Substitutions in a nanobody against a PAAR domain protein

The starting design is a nanobody of 121 residues, modelled against loops of a PAAR domain-containing protein from Pseudomonas kielensis. All structures and outcomes here are a model's predictions, not laboratory measurements.

Starting nanobody: QVQLQESGGGLVQAGGSLRLSCAASRSIDSFLPMNWYRQPPGMQRELVATITSDGDIDYADSVKGRFTISRDRARNTVYLQMNSLKPEDTGVYYCNANLADYETKSLSAYWGQGTQVTVSS

Target: MRRYNITVGAKTTVNGTVRTGYGSWTIDGQAIACEGDEVECPACDSTGVIVCDGPHLPELMGGRAAALDGDLCHCKCDPPPRLIANQTTIIAS

Here is the predicted structure of the unmutated complex.
């Protein structure tokens, strides 16, 4: 299963933007986003939160799972949009 | 400092086989995953195969059943066995390794220079 880590600035399938990250881990200077981090969603004019979907590794970042490509943005949109990684070279393992 | 060096590319007829190698300058047990990517002519680079440090393996759907990733820890080398090759497998194949730096808390990718694979019909 090929899934990429999500960092701050990543988009959703409806052009939402991941706004927060968790902990101090980075990829190319961008904070790694985790479950519970905030996503601004212009499609429904709300702030959503990242919700993990599918298999995720045990907690890495002090109690929250790192977000992966294809995870959900739980905002007012129905169905929830999905996250799109803004990098394709670091693969969650 | 990590260096990766690919070899084994070349010209092959459709239906043929090639074995790619990626030699690492340090123990491959220290990487999170090691990966093979390819870049077809005029297209974006795409992930082909992954092997994690624990030995879990994953493939792109387009190569499942035809390609096999493996490793030799004694030689610090990862392989890609490519069977039943098709013209659409043509491209530059890159070795990639991901490394965590716990001092700086950063995840980094390292790349080889690539090896050309050309599959003629």
């Amino acid at each position: 299963m090929r899934r990429y880590n999500i960092t701050v600035g990543a988009k959703t399938t409806v052009n939402g933007t991941v706004r927060t990250g968790y902990g101090s881990w980075t990829i190319d200077g961008q904070a790694i986003a985790c479950e519970g981090d905030e996503v601004e969603c212009p499609a429904c004019d709300s702030t959503g939160v990242i919700v993990c979907d599918g298999p995720h590794l045990p907690e890495l970042m002090g109690g929250r799972a790192a977000a992966l490509d294809g995870d959900l943005c739980h905002c007012k949109c129905d169905p929830p949009p999905r996250l799109i990684a803004n990098q394709t070279t670091i693969i969650a393992s | 400092q990590v260096q990766l060096q690919e070899s084994g590319g070349g010209l092959v007829q459709a239906g043929g086989s090639l074995r790619l190698s990626c030699a690492a300058s340090r123990s491959i047990d220290s990487f999170l995953p090691m990966n093979w990517y390819r870049q077809p002519p005029g297209m974006q680079r795409e992930l082909v195969a992954t092997i994690t440090s624990d030995g879990d393996i994953d493939y792109a759907d387009s190569v499942k059943g035809r390609f096999t990733i493996s490793r030799d820890r004694a030689r610090n080398t990862v392989y890609l066995q490519m069977n039943s090759l098709k013209p659409e497998d043509t491209g530059v194949y890159y070795c990639n390794a991901n490394l965590a730096d716990y001092e700086t808390k950063s995840l980094s990718a390292y790349w080889g220079q690539g090896t050309q694979v050309t599959v003629s019909s």

Numbering is sequential along each chain rather than by an antibody scheme, and residues belong to the nanobody unless marked as the target's.

In CDR3, A100, Y102, K105 and L107 gather around target W25, with L107 also reaching target I27, I32 and I90. The backbones of K105 and L107 pair with that of target T26. N98 and framework Y37 hydrogen-bond to the target's backbone between T88 and I91, while D58 in CDR2 meets the target's first residues, M1 and R2. This design is the current lead until a round improves on it.

What does P33S do in CDR1? Prediction: it improves binding. The proline only grazes target I91 and S93, and the serine makes no lasting contact, but Y37 now rests against target I91 and D58 against target R2. Releasing proline's backbone constraint may let other residues settle. P33S is carried forward.

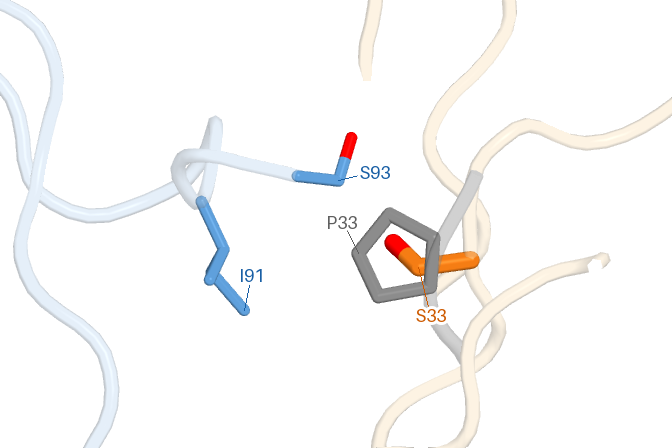
P33S is shown beside target I91 and S93, with the old side chain gray, the new one orange and target residues blue. In every panel, a dashed line is a polar contact in that particular model; only those that persist from model to model count as bonds in the text.

How does N35F+K105N fare? Prediction: the nanobody is far less likely to bind, by the model. In the current lead, N35 lies against target I91, while K105 hydrogen-bonds to target S24 and runs alongside target W25. Phenylalanine may crowd the first site, and asparagine may be too short for the second, but the variant has no reliable placement in which to check either idea.

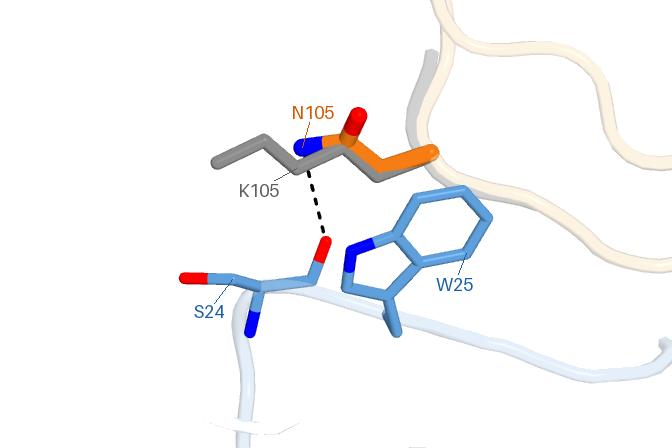
K105N is shown with target S24 and W25.

What about D58H+T104K+S108K? Prediction: the complex is greatly destabilized, and the model cannot place the nanobody with confidence. D58 ordinarily hydrogen-bonds to the backbone of target M1 and R2, whereas T104 and S108 make little or no contact. Losing the carboxylate is a plausible cause, though the added positive charges could also matter.

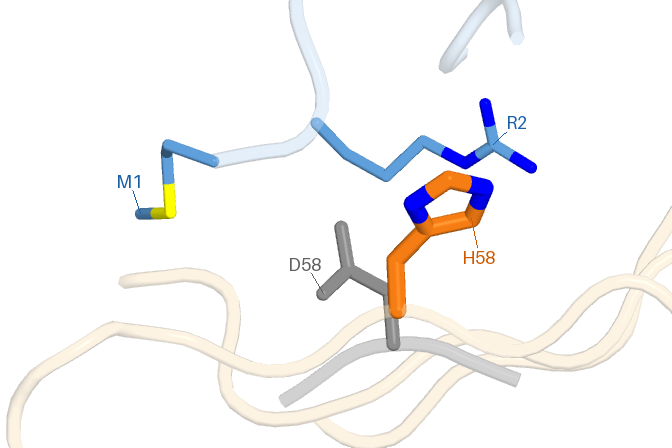
D58H appears beside target M1 and R2.

Where does Y59M+N98V+D101V take the design? Prediction: it binds much more weakly. Positions 59 and 101 stay on the fringe. V98 still touches target I90 but lacks the amide that bonded to the backbone of target T89 and I91. N96 picks up a bond to target T89, while Y37 loses contact with target I91. The missing amide is the likeliest explanation, though it is not isolated.

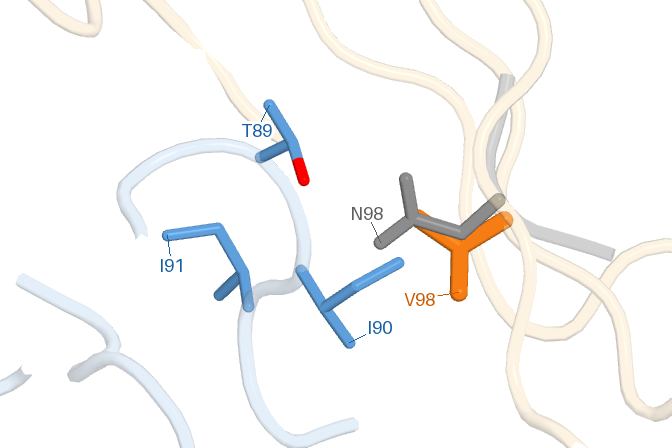
N98V is drawn with target T89, I90 and I91.

Does T50I alone make a difference? Prediction: binding is about the same. Isoleucine fits against target R2 and I91, which threonine hardly reaches, but Y37 loses its contact with target I91, and A109 with target T89. Gains and losses may cancel, and the substitution is not kept.

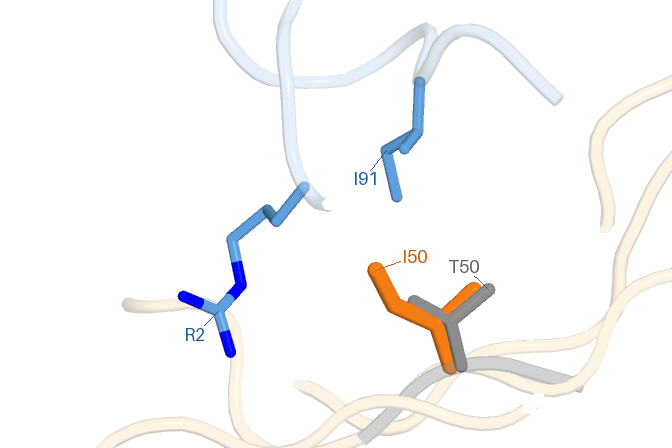
T50I is shown near target R2 and I91.

What follows from T52V+A109G? Prediction: the nanobody binds more tightly. Valine, about the size of threonine but nonpolar, turns a glancing contact with target S93 into a steady one. Glycine gives up most of alanine's contact with target T89, though it may let CDR3 adjust. Either could be responsible, and both join the current lead.

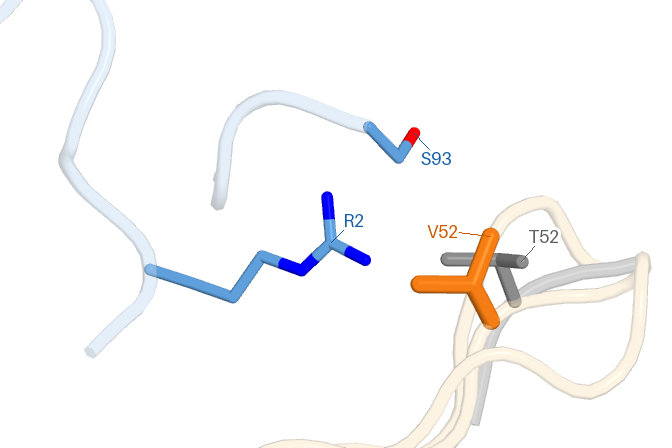
T52V appears with target R2 and S93.

How does the complex respond to N98Q+S106T? Prediction: it is destabilized. The longer glutamine keeps the bond to the backbone of target I91 and adds one to target S93, but loses the one to target T89. T50 gains contact with target I91 as N35 and Y37 lose it, and V52 leaves target S93. Position 106 remains marginal, so the extra reach at 98 probably disturbs the fit.

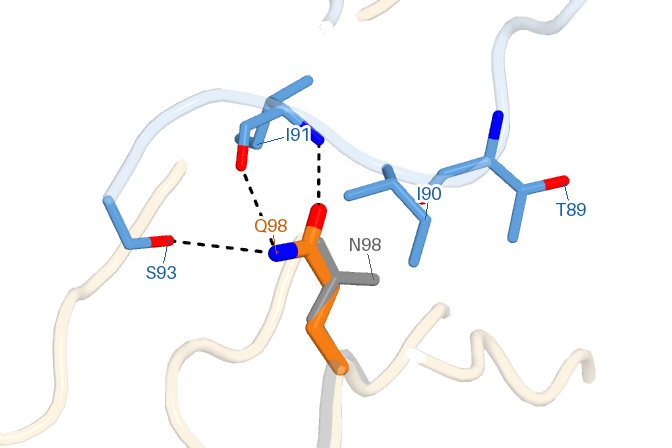
N98Q is shown among target T89, I90, I91 and S93.

What happens with S106G+L107M? Prediction: binding is severely impaired. Methionine retains leucine's partners, target W25, I27, I32 and I90, and its backbone bonds to target D28 as well as T26. Position 106 still only skims the target. The contacts do not explain the loss, although glycine and methionine both add flexibility that may be costly to restrain.

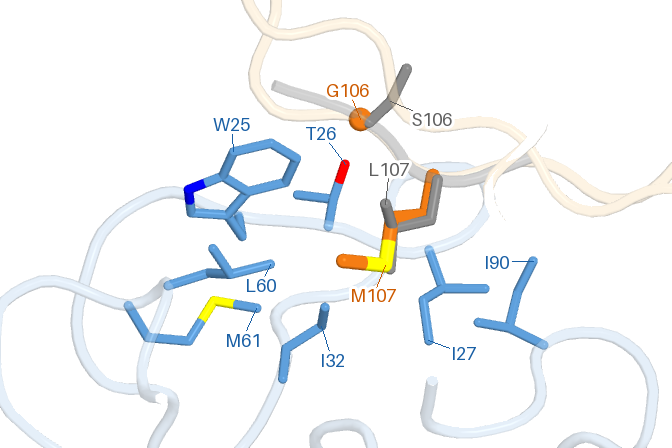
S106G+L107M is drawn with target residues including W25, I27, I32 and I90.

And T50I+N96S+S106T? Prediction: this combination stabilizes the complex. I50 adds a nonpolar contact with target I91 while keeping target R2. S96 has no steady contact, and T106 stays peripheral. Elsewhere, Y37 gains a hydrogen bond to the backbone of target T89, and V52 rather than D58 now nestles against target R2. T50I alone was neutral in an earlier design, so the benefit may come from its companions or depend on its new surroundings. All three are carried forward.

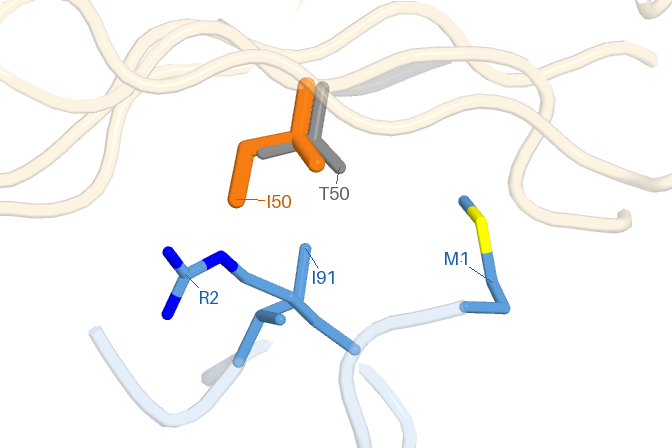
T50I is shown with target M1, R2 and I91.

What is the effect of Y59F+N98V? Prediction: binding becomes much weaker. Position 59 hardly meets target M1 with either ring. Valine again keeps target I90 but forfeits the bonds to the backbone of target T89 and I91. Y37 loses its own bond to target T89, and both it and N35 leave target I91. The repeated pattern suggests that N98 holds this stretch in alignment.

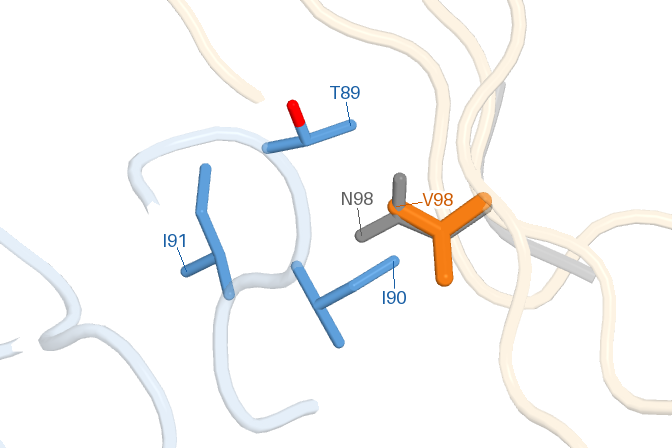
N98V appears beside target T89, I90 and I91.

How does D58V+L107F compare with the current lead? Prediction: by the model, it is far less likely to bind, and no dependable arrangement emerges. Valine's side chain cannot accept the hydrogen bond that D58 takes from the backbone of target R2. Phenylalanine may also be too bulky for leucine's place among target W25, I27, I32 and I90. The two effects cannot be separated.

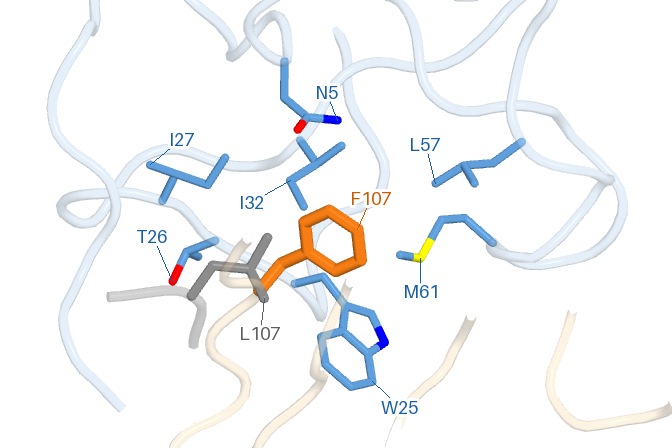
L107F is shown with target residues including W25, T26, I27 and I32.

What does D56L do by itself? Prediction: it greatly destabilizes the complex, leaving the nanobody's position uncertain. In the current lead, D56 forms a salt bridge with target R2. Leucine has a similar branched shape but no charge to offer the arginine. This time the loss belongs to one substitution, and the missing charge pair is the natural inference.

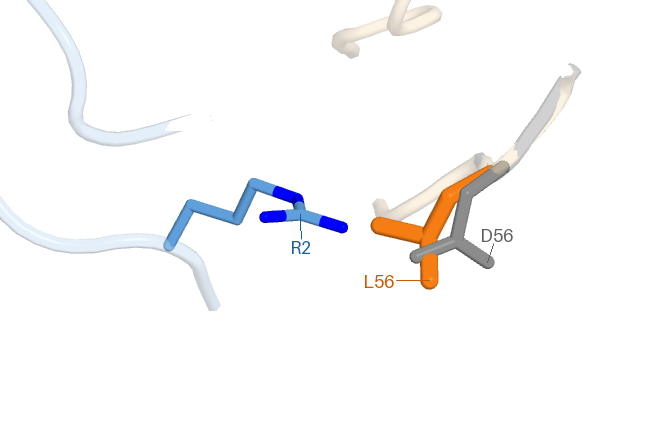
D56L is shown near target R2, with the variant laid onto the earlier design's pose.

And Y59H by itself? Prediction: binding is essentially unchanged, and the current lead stays. Both rings merely brush target M1. This tolerance supports the idea that N98V, more than the changes at 59, drove the losses in the rounds they shared.

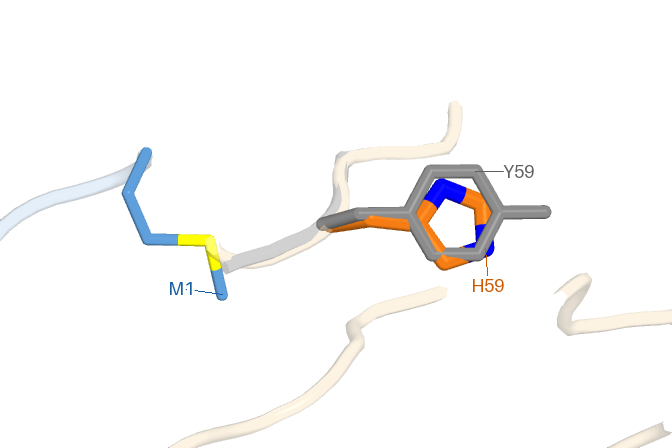
Y59H is drawn beside target M1.

What comes of L32F+Y102D+L107P? Prediction: binding is sharply impaired, with no trustworthy placement. L32 is peripheral, but Y102 lies against target W25, where a charged aspartate would be a poor substitute for a ring. Proline at 107 shortens the nonpolar reach and removes the backbone NH, which could disrupt pairing with target T26. Any of the three may contribute.

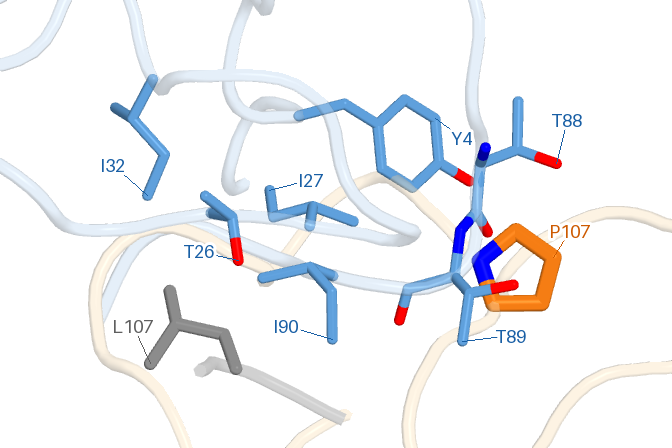
L107P is laid onto the earlier design's pose, with target residues including T26, I27, I32 and I90.

Which way does N35M+K105Y move binding? Prediction: the nanobody binds more weakly. Methionine keeps the contact with target I91. Tyrosine stays against target S24 and W25 and preserves the backbone pairing, but loses lysine's hydrogen bond to target S24. Y37 also exchanges its hold on target T88, T89 and I91 for a bond to target Y4. Lost hydrogen bonds at either site could account for the result.

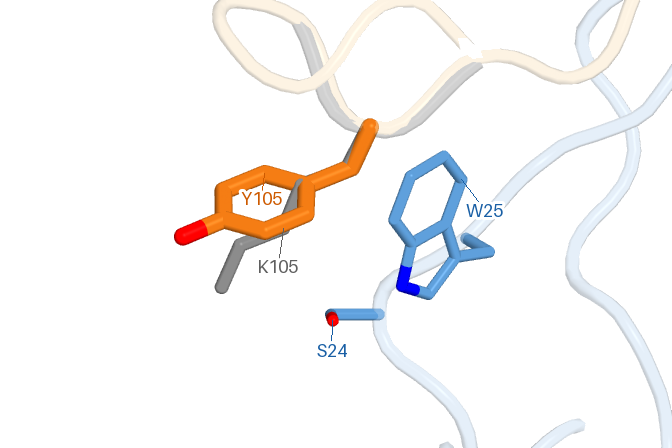
K105Y appears with target S24 and W25.

What does Y59L+Y102H change? Prediction: binding holds about level, and the pair is not adopted. Leucine at 59 has only fleeting contact with target M1, as tyrosine did. Histidine takes over the contact with target W25, suggesting that a smaller aromatic ring can serve at 102.

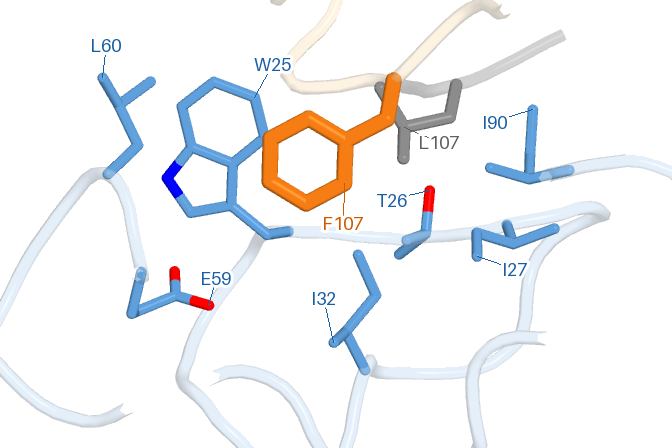
L107F is shown with target residues including W25, I27, I32 and I90.

That comparison is distinct from the round that comes just before it, on the same current lead: what does D58R+Y59G+L107F do? Prediction: the nanobody is much less likely to bind, by the model, and finds no convincing position. Arginine replaces the hydrogen-bond acceptor at 58 with a positive charge near target R2, glycine may loosen the backbone, and phenylalanine may crowd leucine's nonpolar site. L107F has appeared only alongside changes to D58, so its own cost is unknown.

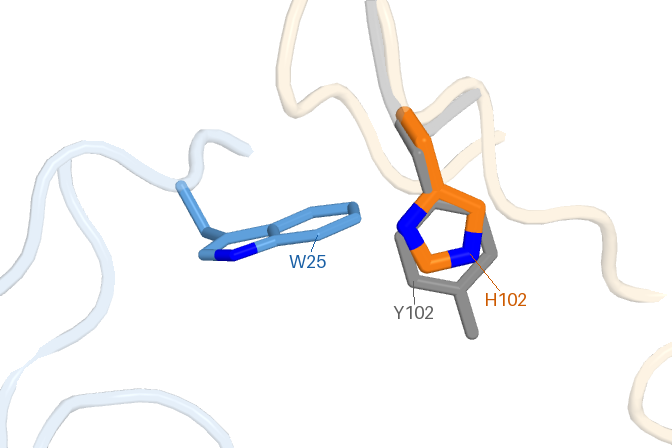
Y102H is drawn beside target W25.

The best design overall carries P33S+T50I+T52V+N96S+S106T+A109G. It is predicted to bind much more tightly than the starting nanobody, and its interface is modelled with confidence.

Final nanobody: QVQLQESGGGLVQAGGSLRLSCAASRSIDSFLSMNWYRQPPGMQRELVAIIVSDGDIDYADSVKGRFTISRDRARNTVYLQMNSLKPEDTGVYYCSANLADYETKTLSGYWGQGTQVTVSS

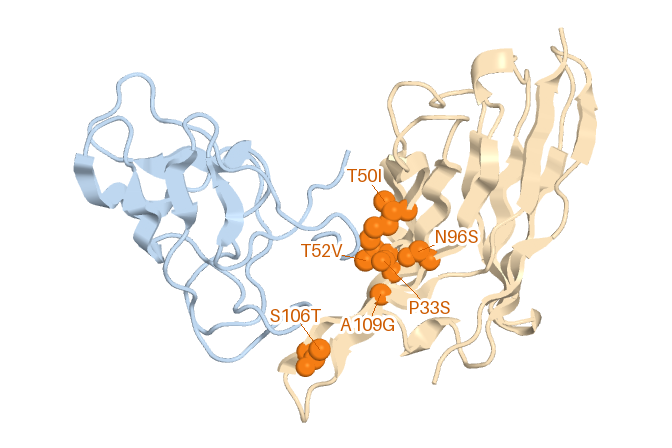
The whole final complex shows the target in pale blue and the nanobody in pale orange, with side chains that differ from the start as orange spheres.

What, then, does this target want from a binder? Around target M1 and R2, the predictions favor aspartates: D56 for a salt bridge and, on less direct evidence, D58 for a bond to the backbone. Compact nonpolar side chains at 50 and 52 fit beside them. Along target T88 to I91, they favor the short amide of N98, supported by Y37 and N35. Around target W25 and the nearby isoleucines, they favor leucine at 107, lysine at 105, a ring at 102 and intact backbone pairing with target T26.

Serine is favored over proline at 33 despite making no steady contact, and position 59 tolerates histidine or leucine. The predictions argue against removing the acids near target R2, replacing or lengthening the amide at 98, and reshaping position 107. Of those warnings, only the one at 56 rests on a substitution made alone.